Reshaping a minibinder against MraZ

The surface this binder covered on MraZ, a transcriptional regulator from Cyclobacteriaceae, was an exposed β-strand near the N-terminus, flanked by aromatic and basic side chains. The binder had 76 residues. All structures and binding outcomes here were computed, and none were measured.

Target sequence: MGKFSSEYYCKLDAKGRLTLPAKLKAAMPESFGSELVMRRGFDPCLVLYPYNEYRKLDNKVSGLDDFDPKQRNFKRSFYRGNTEVELDAAGRFLIPKPLLGFAGIEREVIVVGMGNTMEVWDPARYNDFLINDPEEFAGQAREYLSDSK

Starting binder: SAERRILRRLKAAGGNLRRVLRDLSPAAFEATMALVRRVAAEDEVEGVLVNSAPTPSGGTDVILDFKAVGAPDADQ

At the start, the binder's second strand paired with the target's, V48 and V50 hydrogen-bonding through their backbones to target Y9 and E7. Its second helix lay over Y9, and the following loop met target K11 and R107. Each variant was compared with the incumbent, the best design so far, and every mutation was in the binder.

1. The first variant combined R4E, E42Q and V48I. R4 had no steady target contact, while E42 and V48 made backbone hydrogen bonds with target K11 and Y9. Predicted binding worsened. No reliable pose emerged, and the three mutations could not be judged separately.

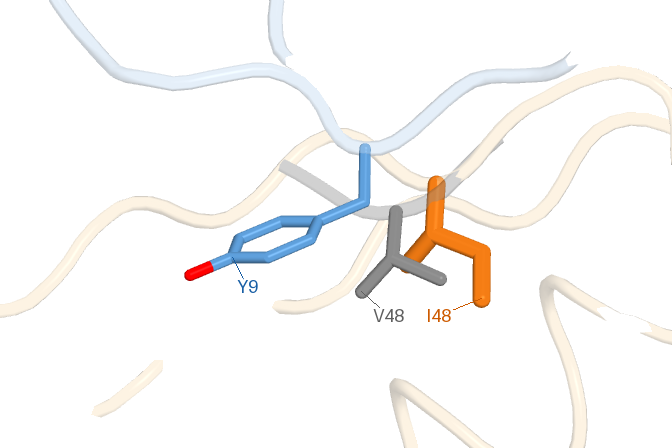
V48I beside target Y9, with the old side chain gray, the new one orange and target residues blue, as in the other close-ups. Throughout, dashed lines are the polar contacts of just the one model drawn; the description keeps to bonds found in a majority of the models.

2. E42D and V48L altered the same partners of target K11 and Y9. Carrying them, the binder was predicted to bind worse than the incumbent. Its placement was again uncertain, although both substitutions were chemically conservative.

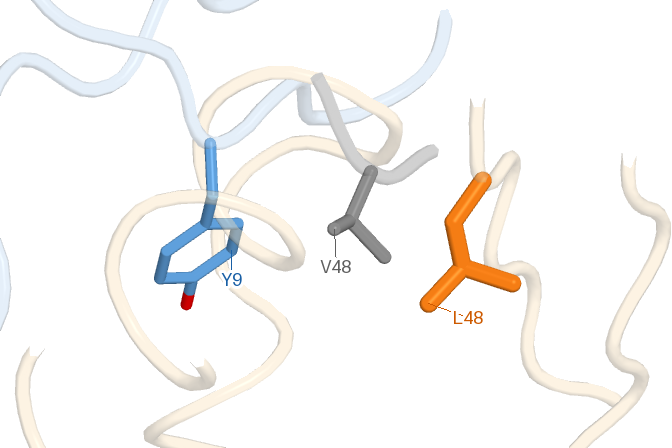
V48L near target Y9, laid onto the earlier design's pose.

3. E46V replaced a strand glutamate that only grazed target C10 and T19. It was a large predicted gain and became the incumbent. V46 packed against T19. Farther along, binder N51 met target F4 and S52 paired with target S5, while R37 left target P123 and R18 neared the like-charged target K23. Valine favors β-strands and may have helped extend the pairing.

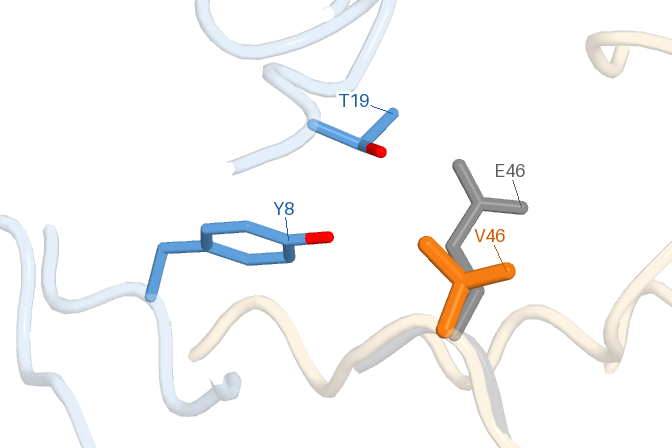
E46V with target Y8 and T19.

4. R8A trimmed a first-helix arginine with no lasting target contact. The variant's computed affinity came out about even with the incumbent's, and it was not kept. Alanine made no steady contact either, suggesting that this side chain mattered little to the interface.

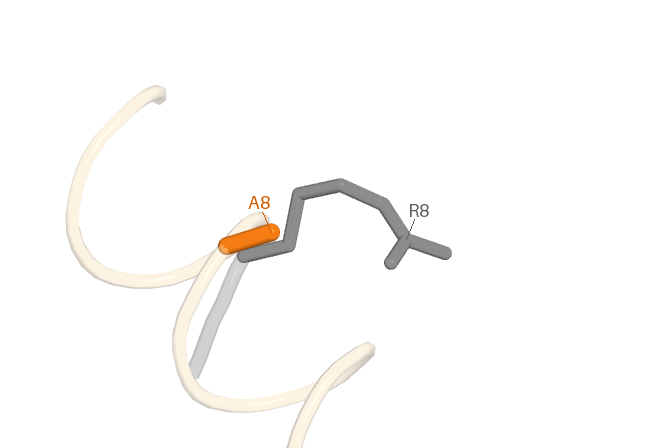
R8A, with no target residue close enough to draw.

5. V48I, now alone, changed the residue paired with target Y9. Introduced into the incumbent, it produced a large loss in predicted binding. The model could not place the binder with confidence. Isoleucine can make the same backbone bonds as valine, so the likely problem was room for its extra carbon, which would also fit the earlier isoleucine and leucine variants.

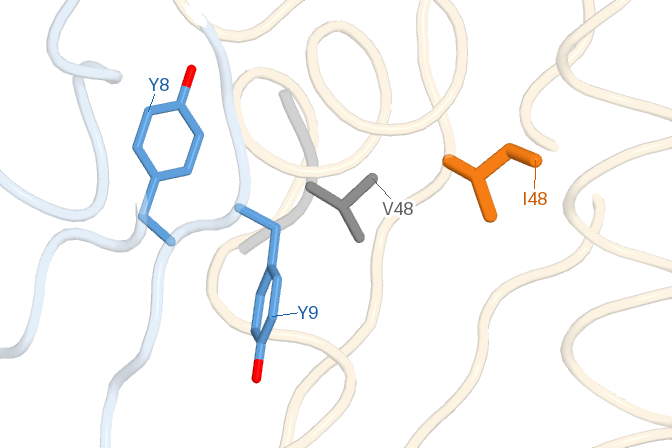
V48I near target Y8 and Y9, laid onto the earlier design's pose.

6. Next came E30R, a charge reversal at a second-helix position with no steady target contact. Predicted binding held, and the incumbent stayed. R30 also remained out of contact, while binder R37 shifted from target Y9 to P123. Charge here appeared to matter little.

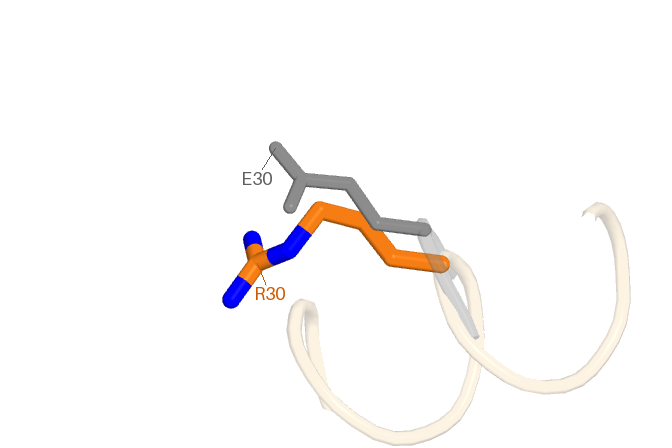
E30R, with no target residue within drawing range.

7. A40K, E42S and D65L changed three contacting residues: A40 rested on target Y9, both A40 and E42 made backbone bonds to target K11, and D65 lay against target K23. With them, the binder was expected to bind far worse. No dependable pose resulted. Lysine may have been too long for alanine's place, but it was not tested alone.

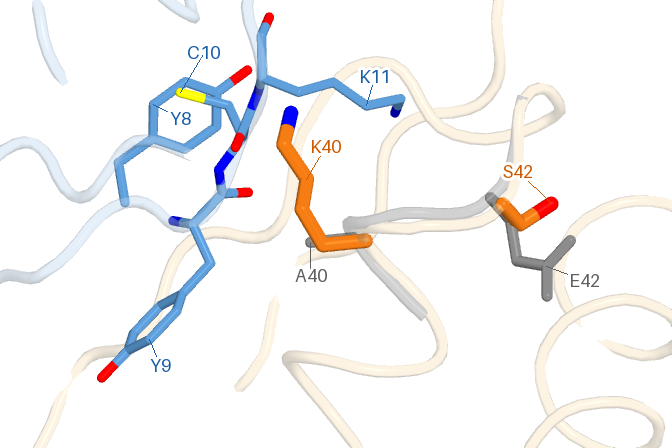
A40K and E42S near target Y8, Y9, C10 and K11, laid onto the earlier design's pose.

8. E42V came with S52W and A53W. E42 bonded to target K11, S52 paired with target S5, and A53 touched target F4. The set was a predicted loss. V42 kept its backbone bond, but neither tryptophan made steady contact. Binder N51 lost target F4 and D65 lost target K23, although L49 reached target P21. The bulky rings may have unsettled the strand's end.

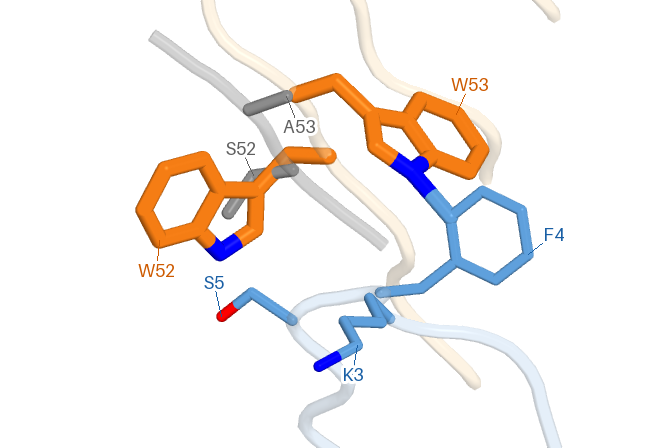
S52W and A53W with target K3, F4 and S5.

9. A40L and A53G replaced the alanines resting on target Y9 and F4. Modelled affinity came out far behind the incumbent's. There was no convincing pose to inspect. Leucine might have crowded Y9, as suspected for lysine, or glycine might have loosened the strand.

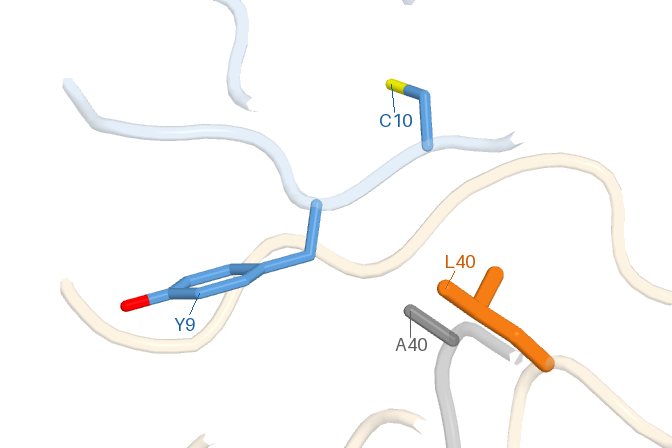
A40L with target Y9 and C10.

10. R4E changed a residue without steady contact, and V46E returned the valine on target T19 to glutamate. Together they produced a gain in predicted binding and became the incumbent. E46 now packed on T19 too, so valine was not required for that contact. E4 stayed clear of the target. Binder R37 moved from target Y9 to P123, and D65 left target K23. Added negative charge may have suited this lysine-bearing surface, but the contacts did not explain the gain.

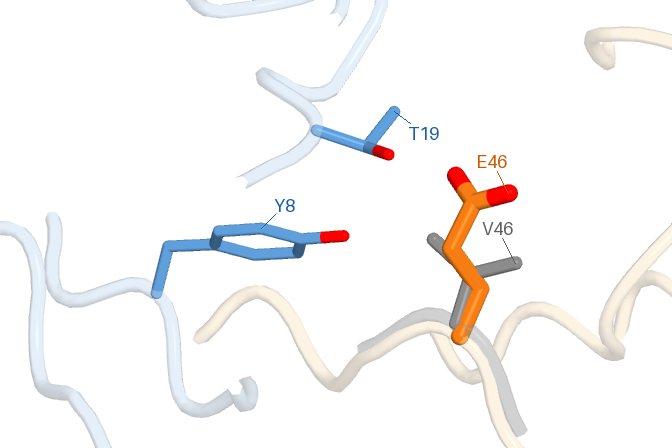
V46E with target Y8 and T19.

11. This variant carried L49R, A53K and D75L. L49 lay against target Y8 and K23, while the other two had no steady contact in the incumbent. Predicted binding worsened sharply. R49 kept that packing and hydrogen-bonded to target S6 and Y8, but put a positive charge beside K23. K53 and L75 stayed unengaged; binder R37 regained target Y9, and V50 lost its packing on target E7. All three mutations made the binder more positive, so repulsion may have outweighed the new bonds.

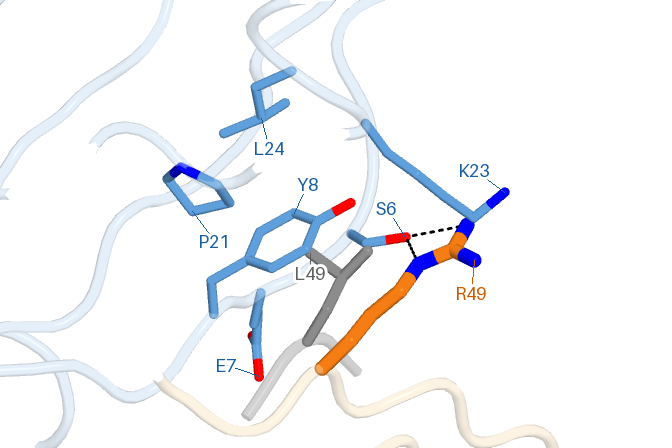
L49R among target S6, E7, Y8, P21, K23 and L24.

12. S52N, D73L and Q76N followed. S52 no longer held a steady contact, D73 touched target A22, and Q76 brushed target A22, K23 and A26. Carrying these, the binder was predicted to bind far worse. Its position became uncertain. Removing an acid near the target's lysines was one possible cause.

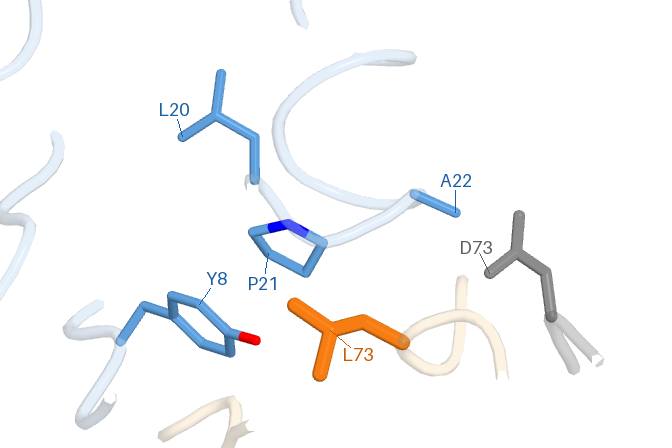
D73L near target Y8, L20, P21 and A22, laid onto the earlier design's pose.

13. N51D put an acid where asparagine had only skimmed target S5 and S6. It was roughly neutral for predicted binding and was not adopted. D51 hydrogen-bonded to S6 and formed a salt bridge with target K23. The cost of drawing charged groups out of water may have offset these contacts.

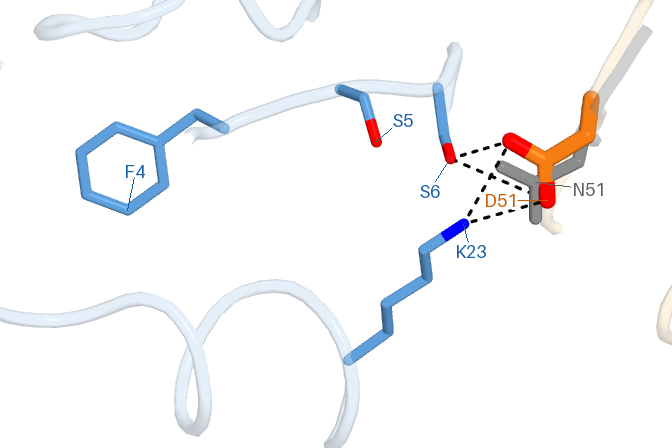
N51D with target F4, S5, S6 and K23.

14. V48I returned with D73Y and D75L. V48 paired with target Y9, D73 touched target A22, and D75 had no steady partner. Computed affinity fell far behind the incumbent's. No trustworthy pose was found. V48I had done as much alone, so little could be learned about the tail mutations.

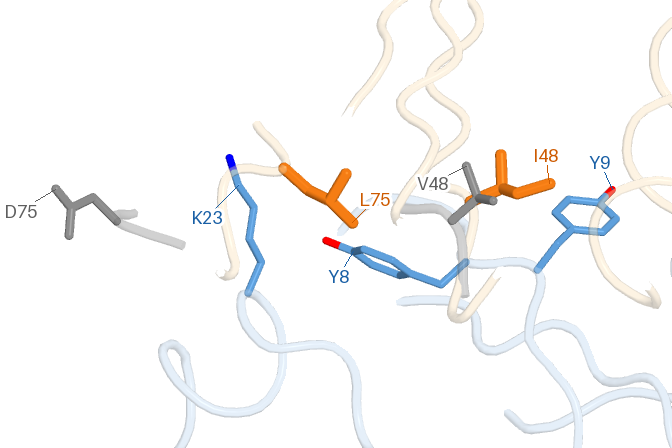
V48I and D75L with target Y8, Y9 and K23.

15. R5D, E42Q and N51D changed a non-contacting arginine, the loop residue bonded to target K11, and the asparagine near target S5 and S6. They produced a predicted gain and became the incumbent. D5 made no steady contact, Q42 kept the backbone bond, and D51 again engaged target S6 and K23. Binder D73 gained a salt bridge with target K25, while V50 lost its packing on target E7. Since N51D alone had been neutral, the gain apparently needed at least one of its companions, perhaps through better overall charge matching.

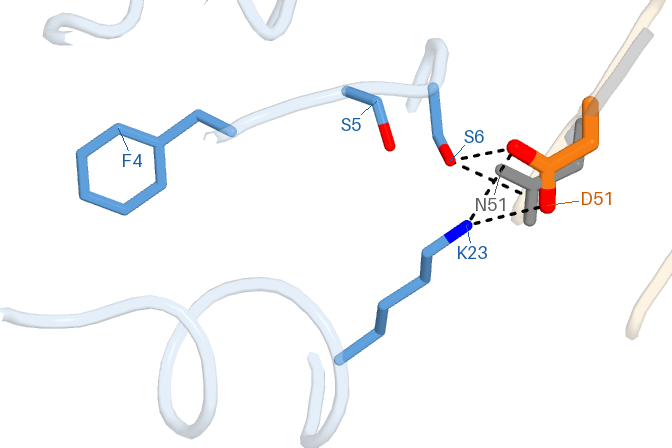
N51D beside target F4, S5, S6 and K23.

16. A2E and F29H altered residues in the first and second helices, neither steadily touching the target. Predicted binding worsened greatly. The binder had no well-defined placement, which the contacts could not explain. Losing phenylalanine might have weakened its own fold.

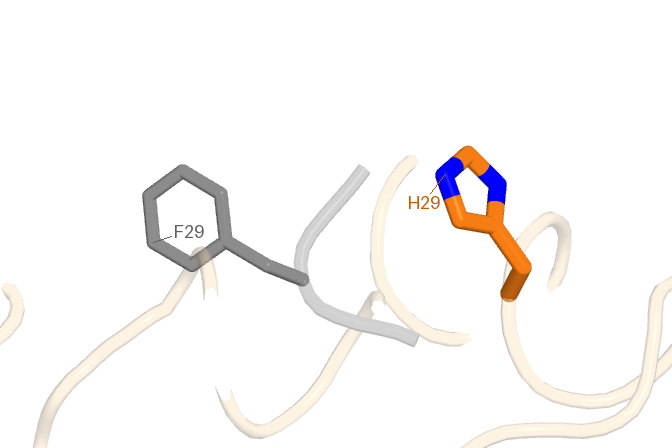
F29H laid onto the earlier design's pose, with no target residue close enough to draw.

17. R37L, A40K and E46N all lay at the interface. R37 formed a salt bridge with target E108 and touched P123, A40 met target Y9 and K11, and E46 packed on target T19. With these mutations, the binder was expected to bind far worse. No reliable pose remained. A lost salt bridge and crowding at position 40 were both plausible, but neither was isolated.

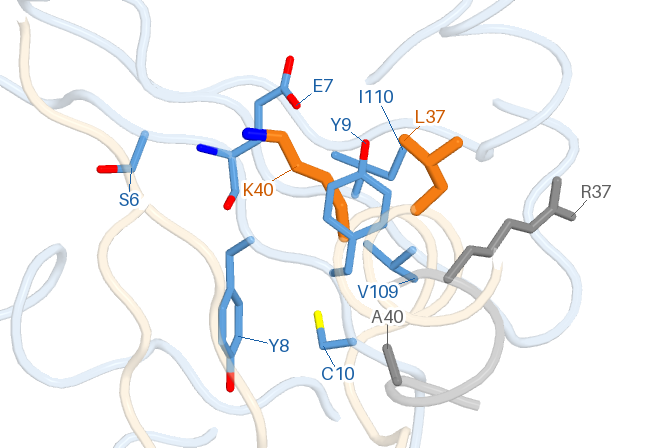
R37L and A40K near target S6 through C10, V109 and I110, laid onto the earlier design's pose.

18. V36F enlarged a helix residue packed against target Y9. It was a large predicted loss. The model found no secure placement, suggesting that the space occupied by valine could not take an aromatic ring.

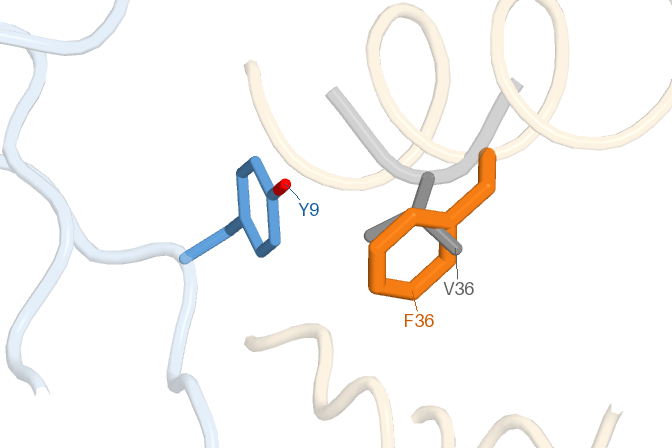
V36F beside target Y9.

The best design was variant 15, which differed from the start by R4E, R5D, E42Q and N51D. It was predicted to bind far better than the starting binder, with a confidently modelled interface.

Final binder: SAEEDILRRLKAAGGNLRRVLRDLSPAAFEATMALVRRVAAQDEVEGVLVDSAPTPSGGTDVILDFKAVGAPDADQ

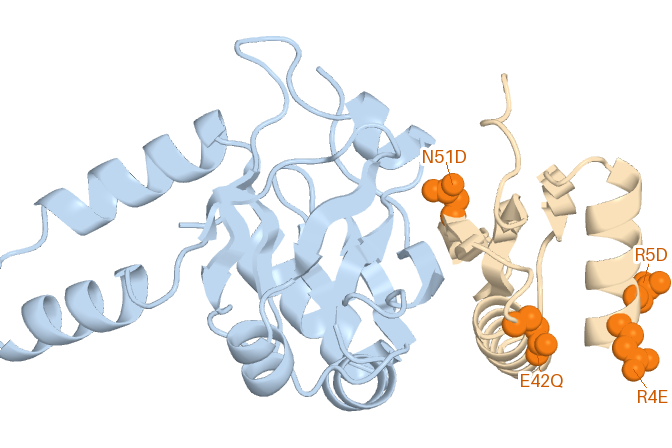
The final complex, with the target pale blue, the binder pale orange and side chains that differ from the start as orange spheres.

For this target, the predictions favor a strand that pairs with target E7 and Y9 through binder V50 and V48, with binder M33, V36, A40 and V50 packed around Y9. They favor keeping that region compact: enlarging V36 or V48 was enough for a large predicted loss, and every variant that enlarged A40 fared badly, though always alongside other mutations.

Around this core, the favored design had binder R37 against target E108 and P123, D43 against target R107, and L49 on target S6, Y8 and K23. Position 46 reached target T19 as either valine or glutamate, and position 42 bonded to target K11 through its backbone as glutamate, valine or glutamine. Binder acids D51 and D73 met target K23 and K25, though D51 alone brought no predicted gain. More tentatively, the predictions favor acids at binder positions 4 and 5 and keeping F29, and they argue against positive charge beside target K23 or bulky rings at binder positions 52 and 53.